# Antibody Fv variants against MJ0764

The target was the uncharacterized protein MJ0764 from Methanocaldococcus jannaschii.

Target sequence: MIEKVYEFKRDAKTKVVEKLVNTEHVQINHIVLPRGEQMPKHYSNSYVHLIIIKGEMTLTLEDQEPHNYKEGNIVYVPFNVKMLIQNINSDILEFFVVKAPHPKKLNAPEDPIKCE

Starting Fv, numbered sequentially along each chain: VH: QVQLVESGGGVVRPGRSLRLSCAASGFTFRLYRMNWVRQAPGKGLEWVAYIVGEFNIKYYRDSVKGRFTISRDDSKNTLYLQMNSLRTEDTAVYYCARATLVGDGDMFIGNIIDVWGLGTTVTVSS VL: DIVMTQSPLSLSVTPGEPASISCRSSQSLVDSNGYNDLDWYLQKPGHSPQLLIYLASNRFSGVPDRFSGSGSGTEYTLKISRVEAEDVGVYYCMQHLTSRYTFGQGTKLEIK

Here is the predicted structure of the unmutated complex.
Amino acid sequence: MIEKVYEFKRDAKTKVVEKLVNTEHVQINHIVLPRGEQMPKHYSNSYVHLIIIKGEMTLTLEDQEPHNYKEGNIVYVPFNVKMLIQNINSDILEFFVVKAPHPKKLNAPEDPIKCE
Amino acid sequence: QVQLVESGGGVVRPGRSLRLSCAASGFTFRLYRMNWVRQAPGKGLEWVAYIVGEFNIKYYRDSVKGRFTISRDDSKNTLYLQMNSLRTEDTAVYYCARATLVGDGDMFIGNIIDVWGLGTTVTVSS
Amino acid sequence: DIVMTQSPLSLSVTPGEPASISCRSSQSLVDSNGYNDLDWYLQKPGHSPQLLIYLASNRFSGVPDRFSGSGSGTEYTLKISRVEAEDVGVYYCMQHLTSRYTFGQGTKLEIK
């Protein structure tokens, strides 16, 4: 087939982190966070678009105050920005993370740097 | 290989302006946070400012906020520091410094300064 | 701003002997992921600073294994197991827990 189909879990009530699409051109992840859950604070490793399809995301970027975004919004987070995503205000937060290009294409550190 | 070369330092009177430049080579400049760090004669290191690439996300030490402007031109691989309303306490060697992402697995959990330039000297005196 | 206090401010060491440098912060440097947001730098005489240790305990690429870092919270230590002549210079700790980075005042290491 020319097309390739990716399915994601629907109607989840527990935390979900699914790496759905992983090509050299794009990474797309599906995330479900019940109330009180969060992603680890980290630096965006590509140019990120957060597509919020259910609930309300509480997003903290760098030293900014937290901002809230409801379903039906796409939020752009630039490369190399410290980011914290939380569900404080909704029963279920469901969103997609689109990273384009795939993070590996950026090769941001030119020397290997590892935490031990 | 990776190289940072500062320029634009000089001797100026208080209240004047200078613009520092930092020429970067040997790496993909737009993918790295960039810093200015200064060192007064006979003194320790003092962080001045850093800039994150797109949207010019910028942070400054309090004593220079409103007087100094950090900027970058990724098409020219160049970092800038516009220093206005200079004071005698701004006298220092100014270093350009690159920060690199560090991580574990596929998550980046830190940004650390890994490469420093040679420095350019700014002297503010009457 | 977070105040970083180093001790001693100066030390003189016989070649081959160990050295230990302390760095204390005015508040915890542990981030929300549990990492210690503290790095160590060396500035050799007449040179620009260079990174030695990042996130309290990780040796940067090319740094000899006689350098080690430890600590958590508000107390951090850089150790040199056997000091060599090339280790002479001023050592700085720096915190990056917040977006307003601060350095310690520096520790000068000399050879006896």

All structures and effects on binding described here were predicted by a model, and none was measured in the laboratory.

(1) Heavy-chain Tyr32 to His and Ile109 to Pro, with light-chain Ser32 to Phe, gave a predicted loss against the starting design. The heavy-chain positions gave up their packing against target Pro109 and Cys115, respectively, while the new phenylalanine met target Lys41 and Leu84. The Fv also shifted, losing several contacts with target Ile113, and its new contacts apparently did not compensate.

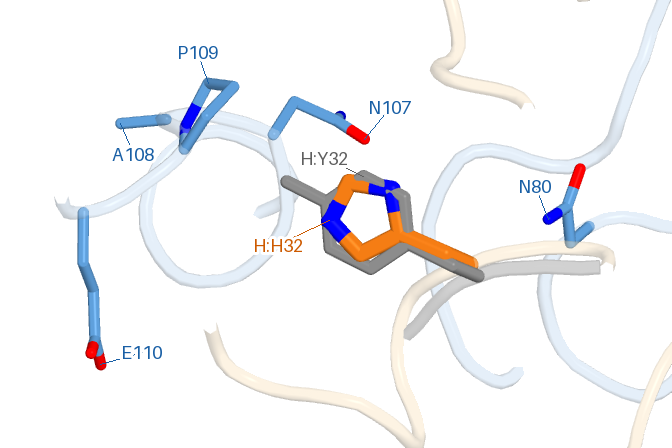
Heavy-chain Tyr32 to His near target Asn80 and Pro109, with the old side chain gray, the new one orange and target residues blue. Dashes in these pictures mark polar contacts in a single prediction; the discussion ignores those that don't recur across predictions.

(2) With heavy-chain Tyr32 to His and Met107 to Tyr, the variant scored level with the starting design, which remained the current lead. Histidine again lost target Pro109, whereas tyrosine lay against target Pro40 and His42 as methionine had. New contacts with target Glu110 may have offset the losses.

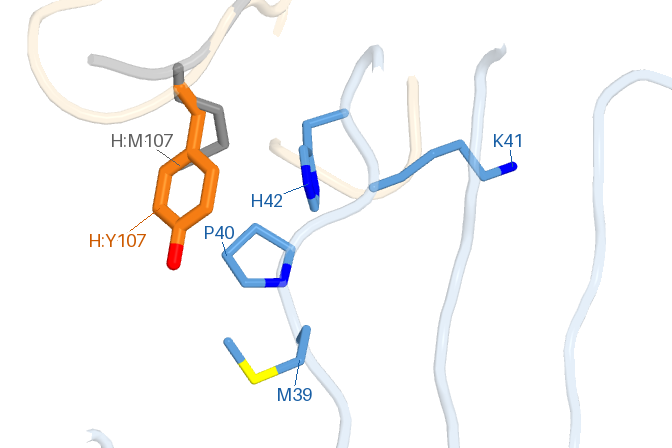
Heavy-chain Met107 to Tyr beside target Pro40 and His42.

(3) Heavy-chain Gly53 to Asp and Gly105 to Glu produced a predicted gain, and both were carried forward. Neither glycine had touched the target consistently, nor did the aspartate. The glutamate formed a salt bridge with target Lys104, and its backbone hydrogen-bonded to target Asn45. This charge pairing plausibly helped, although the mutations were not tested separately.

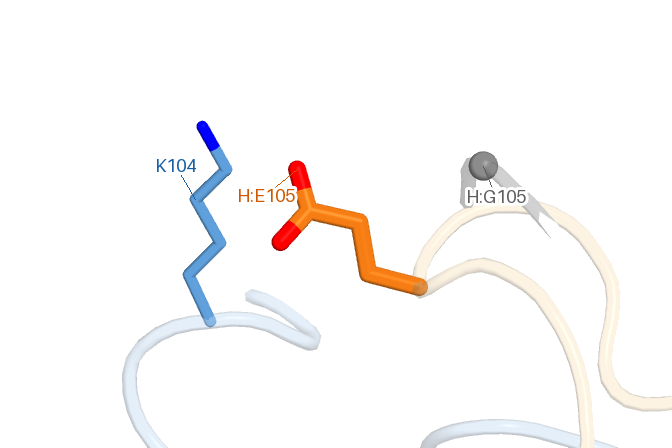
Heavy-chain Gly105 to Glu near target Lys104, with the earlier Fv overlaid on the new pose.

(4) Heavy-chain Tyr59 to Arg and Val102 to Ser left predicted binding about the same and were not kept. Arginine formed a salt bridge with target Asp63, in exchange for tyrosine's hydrogen bond to that residue's backbone and its packing against target Glu62. The smaller serine still reached target Ile113 but no longer Cys115.

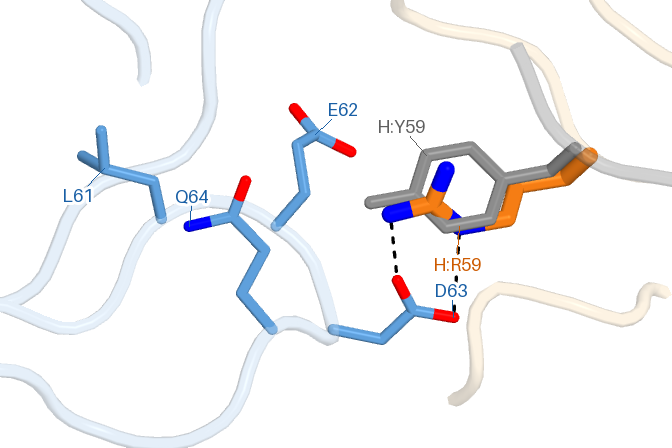
Heavy-chain Tyr59 to Arg beside target Glu62 and Asp63.

(5) The variant combining heavy-chain Ile109 to Trp with light-chain Asn58 to Val scored below the current lead. Both original residues had rested against target Cys115. Tryptophan instead contacted target Pro40 and Ile113, and valine contacted target Lys114. Hydrogen bonds from heavy-chain Thr28 to target Glu110 also disappeared, suggesting a poorer fit along the target's C-terminal segment.

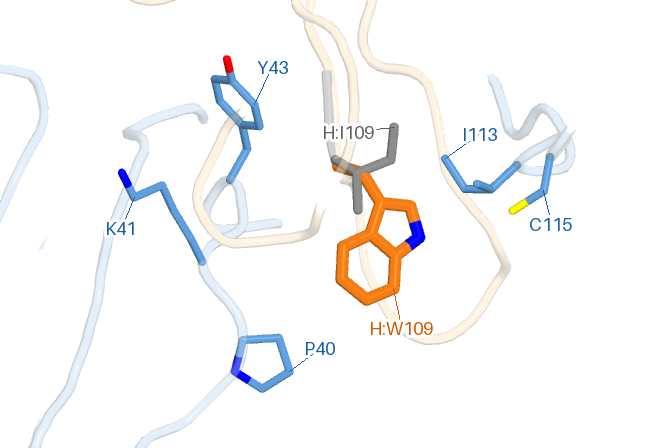
Heavy-chain Ile109 to Trp among target Pro40, Ile113 and Cys115.

(6) Heavy-chain Val52 to Ile, Tyr59 to His and Val102 to Met were together predicted to be neutral, so the current lead stood. Isoleucine retained target Asn80 and extended to Glu62, while the shorter histidine only grazed target Glu62 and Asp63. Methionine kept target Ile113 but lost Cys115. Added and lost contacts may have roughly balanced.

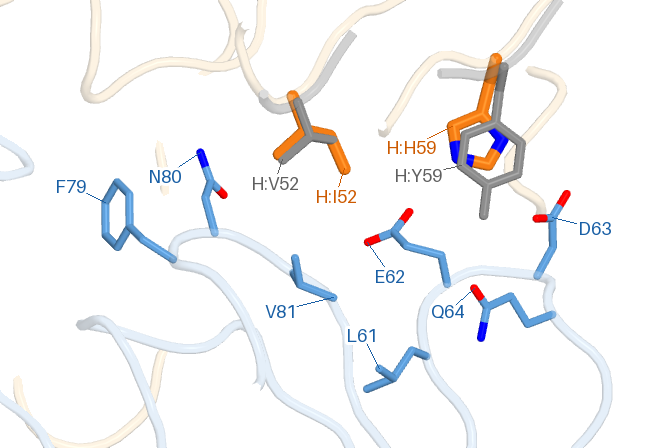
Heavy-chain Tyr59 to His and Val52 to Ile near target Glu62, Asp63 and Asn80.

(7) Heavy-chain Tyr50 to Lys and Phe108 to Asn, with light-chain Phe60 to Leu, gave a slight predicted gain and became the current lead. Lysine lost tyrosine's hydrogen bond to target Glu62, and leucine largely withdrew from target Ile113. Asparagine preserved the backbone hydrogen bond with target Tyr43, replacing ring packing against target Asn45 and Pro109 with a hydrogen bond to Asn45. Heavy-chain Ile57 and Tyr59 gained interactions with target Glu62, but the contacts did not clearly explain the result.

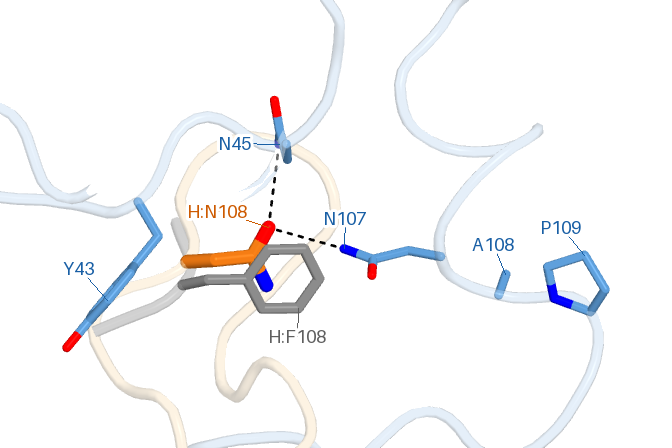
Heavy-chain Phe108 to Asn beside target Tyr43, Asn45 and Pro109.

(8) A variant carrying heavy-chain Glu105 to Asp, Met107 to Tyr and Asn108 to Phe scored on a par with the current lead and was set aside. Phenylalanine recovered its packing against target Asn45 and Pro109, and tyrosine preserved methionine's contacts. The aspartate's backbone no longer hydrogen-bonded to target Asn45, possibly cancelling a benefit from the restored ring.

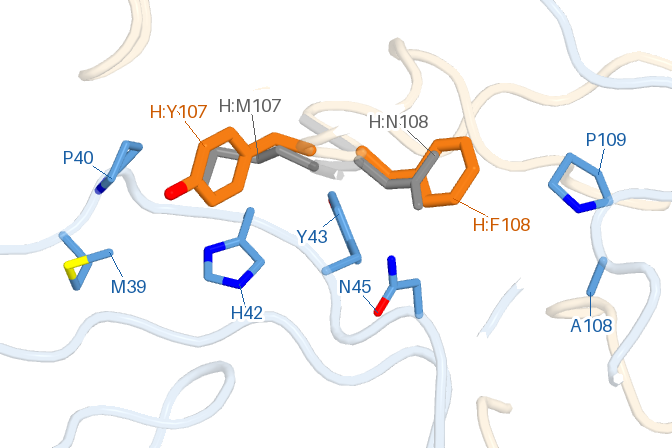
Heavy-chain Asn108 to Phe and Met107 to Tyr near target Pro40, His42, Asn45 and Pro109.

(9) Heavy-chain Glu105 to Gly and Met107 to Phe made no appreciable predicted difference and were not adopted. Glycine lost the hydrogen bond to target Asn45, while phenylalanine covered target Met39 as well as Pro40 and His42. The glutamate's salt bridge was already absent from the current lead's model, which may explain why its removal was tolerated.

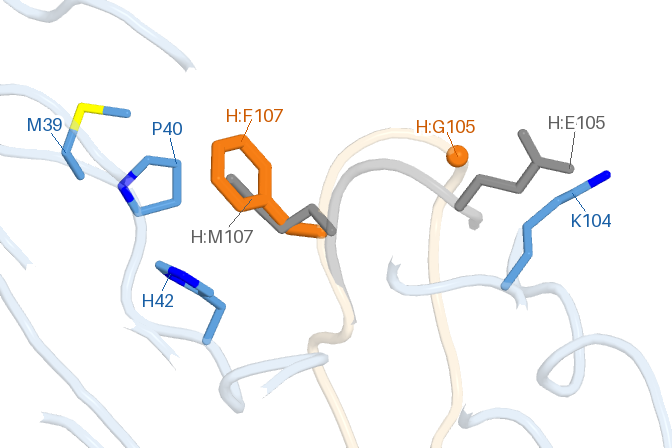
Heavy-chain Met107 to Phe and Glu105 to Gly with target Met39, Pro40, His42 and Lys104.

(10) Heavy-chain Thr28 to Lys, Arg30 to Trp and Gly110 to Val brought a large predicted loss. Threonine had hydrogen-bonded to target Glu110 through both backbone and side chain, whereas lysine made no stable contact despite its complementary charge. Tryptophan settled against target Leu106, and valine, like glycine, only brushed target Tyr43. The Fv shifted, so added bulk may have mattered alongside the lost hydrogen bonds.

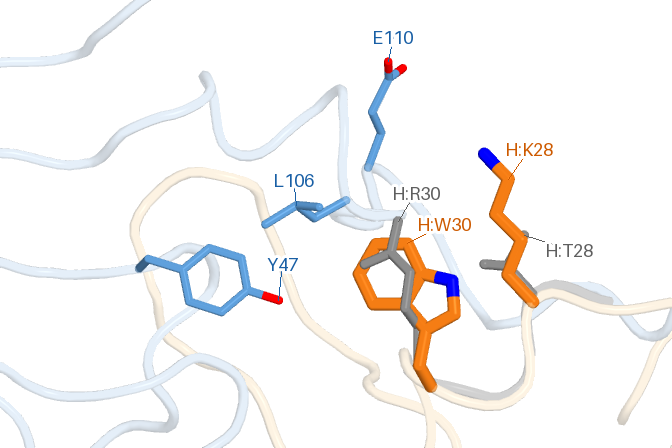
Heavy-chain Arg30 to Trp and Thr28 to Lys with target Tyr47, Leu106 and Glu110.

(11) With heavy-chain Tyr59 to Arg and Gly103 to Trp, the Fv was expected to be a weaker binder than the current lead. Arginine again traded target Glu62 for a salt bridge with Asp63. Tryptophan kept glycine's backbone bond with target Ile113, added one with Cys115 and lay against Lys114. These additions may have been outweighed by losses at target Glu62 and Asn45.

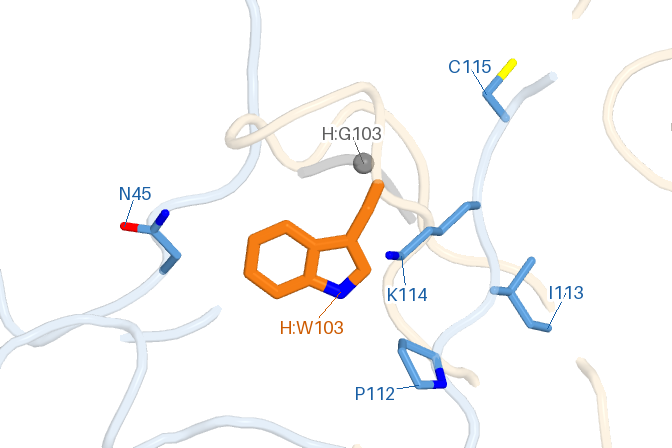
Heavy-chain Gly103 to Trp beside target Ile113, Lys114 and Cys115.

(12) Heavy-chain Gly103 to His and light-chain Leu60 to Trp scored about even with the current lead, which was retained. As the Fv repositioned, histidine engaged target Asn107 and the backbone pairing with target Ile113 was lost. Tryptophan stayed peripheral, just touching target Glu116. New packing around target Pro109 may have compensated.

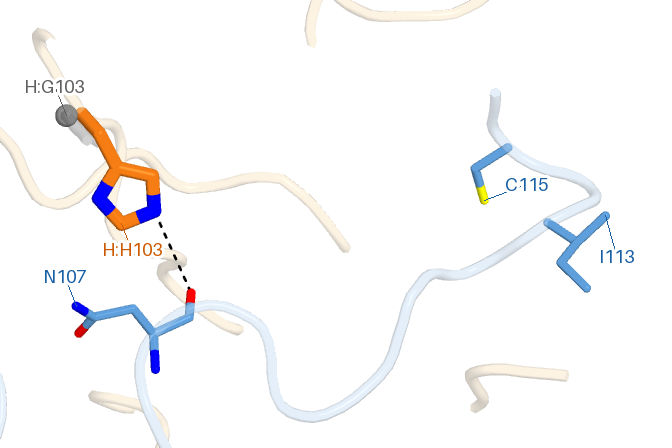
Heavy-chain Gly103 to His with target Asn107, Ile113 and Cys115.

(13) For heavy-chain Glu105 to Gly and Asn108 to Pro, predicted binding was essentially unchanged, and neither was kept. Their backbone hydrogen bonds, to target Asn45 and Tyr43 respectively, both survived, and proline's ring rested against target Asn45. Reliance on main-chain atoms may explain the tolerance of such different side chains.

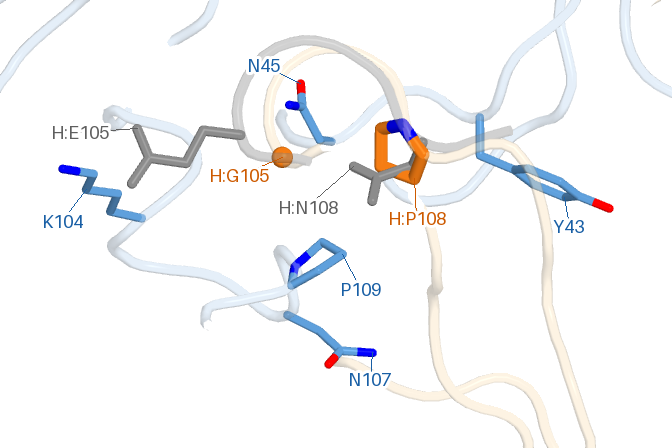
Heavy-chain Asn108 to Pro and Glu105 to Gly near target Tyr43, Asn45 and Lys104.

(14) Heavy-chain Ile112 to Gly, paired with light-chain Leu60 to Phe, scored far below the current lead. The isoleucine had packed against target Ile113, but the variant could not be placed reliably, leaving its contacts unknown. Because earlier leads had accommodated the phenylalanine, a loosening of CDR-H3 by glycine was the likelier cause.

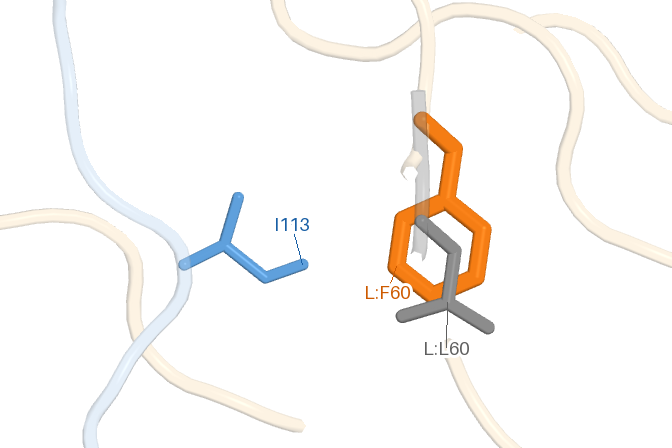
Light-chain Leu60 to Phe with target Ile113.

(15) Heavy-chain Arg33 to Lys and Met107 to Tyr were expected to make a much weaker binder. Lysine kept the salt bridge with target Glu62 but lost arginine's hydrogen bond to the backbone of target Asn80, and the Fv moved. Tyrosine retained target Pro40 and His42, as in the neutral variants 2 and 8, which pointed to the lysine as the probable cause.

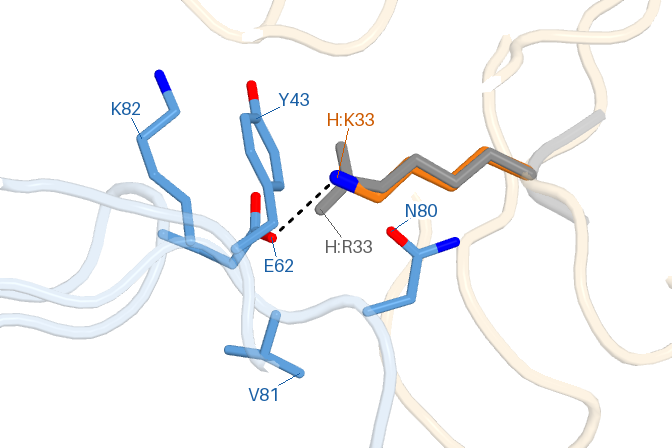
Heavy-chain Arg33 to Lys among target Tyr43, Glu62 and Asn80.

(16) The variant with heavy-chain Asn108 to Phe and Gly110 to Ala scored above the current lead and replaced it. Phenylalanine again packed against target Asn45 and Pro109, and heavy-chain Tyr32 regained target Pro109. Alanine, like glycine, scarcely contacted target Tyr43. Similar packing had accompanied no net gain in variant 8, so alanine may have helped by stiffening the loop, although no variant isolated it.

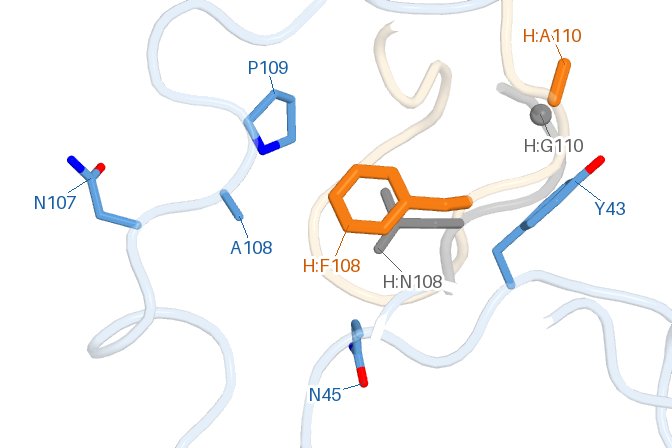
Heavy-chain Asn108 to Phe and Gly110 to Ala near target Tyr43, Asn45 and Pro109.

(17) Heavy-chain Lys50 to Tyr, with light-chain Ala56 to Gly and Leu60 to Phe, resulted in a predicted loss. Tyrosine restored a hydrogen bond to target Glu62 and phenylalanine restored packing against target Ile113, while neither alanine nor glycine held a target contact. However, heavy-chain Ile57 and Tyr59 lost the interactions with target Glu62 acquired in variant 7, which may have been the better arrangement.

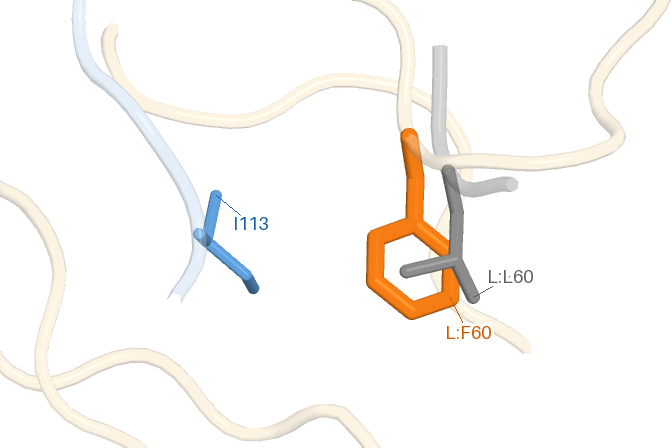
Light-chain Leu60 to Phe beside target Ile113.

(18) Heavy-chain Arg33 to Lys and Glu105 to Asp, with light-chain Leu97 to Phe, caused a large predicted loss. Lysine retained target Glu62 and Asn80 but no longer packed against Tyr43. Aspartate reproduced glutamate's contacts, and phenylalanine lost only a marginal contact with target Lys82. Together with variant 15, this suggested that charge alone could not replace arginine's flat guanidinium group, which can pack and donate several hydrogen bonds at once.

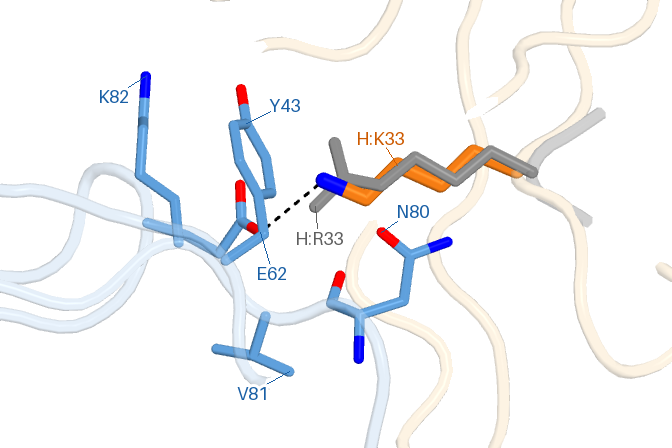
Heavy-chain Arg33 to Lys with target Tyr43, Glu62, Asn80 and Lys82.

Variant 16 was the best overall, with a confidently modelled interface and a large predicted gain over the starting design. It carried heavy-chain Tyr50 to Lys, Gly53 to Asp, Gly105 to Glu and Gly110 to Ala, plus light-chain Phe60 to Leu.

Final Fv: VH: QVQLVESGGGVVRPGRSLRLSCAASGFTFRLYRMNWVRQAPGKGLEWVAKIVDEFNIKYYRDSVKGRFTISRDDSKNTLYLQMNSLRTEDTAVYYCARATLVGDEDMFIANIIDVWGLGTTVTVSS VL: DIVMTQSPLSLSVTPGEPASISCRSSQSLVDSNGYNDLDWYLQKPGHSPQLLIYLASNRLSGVPDRFSGSGSGTEYTLKISRVEAEDVGVYYCMQHLTSRYTFGQGTKLEIK

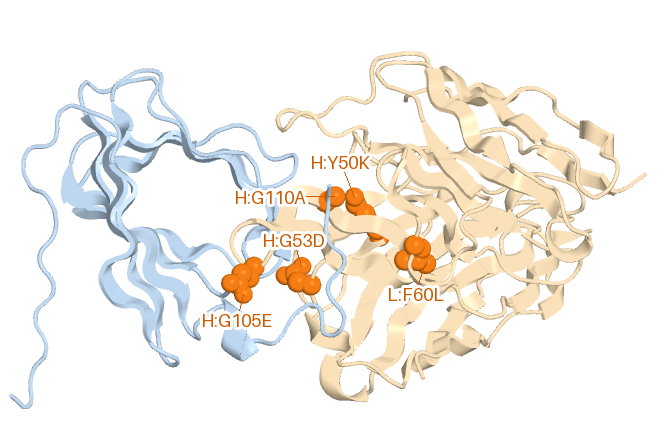
The final complex, with the target pale blue, the Fv pale orange and side chains that differ from the start as orange spheres.

Overall, the predictions favored arginine at heavy-chain position 33, where it engaged target Tyr43, Glu62 and Asn80 together. Along the target's C-terminal segment, they favored hydrogen bonds from heavy-chain Thr28 and Tyr32 to target Glu110, and aliphatic packing by heavy-chain Ile109 against target Cys115. In the preferred CDR-H3, heavy-chain Glu105 and Asp106 paired with target Lys104 and Lys19, although the aspartate was never varied. Heavy-chain Phe108 joined backbone pairing at target Tyr43 to ring packing against target Pro109, with a small alanine nearby at heavy-chain position 110. Methionine or an aromatic residue appeared acceptable at heavy-chain position 107, over target Pro40 and His42.

The predictions most strongly disfavored variants with lysine at heavy-chain position 33, glycine at heavy-chain position 112, or bulkier residues at heavy-chain positions 28, 30 and 110 together. Those with proline or tryptophan at heavy-chain position 109 also scored lower. Because every variant combined mutations, these preferences for individual positions remained inferences.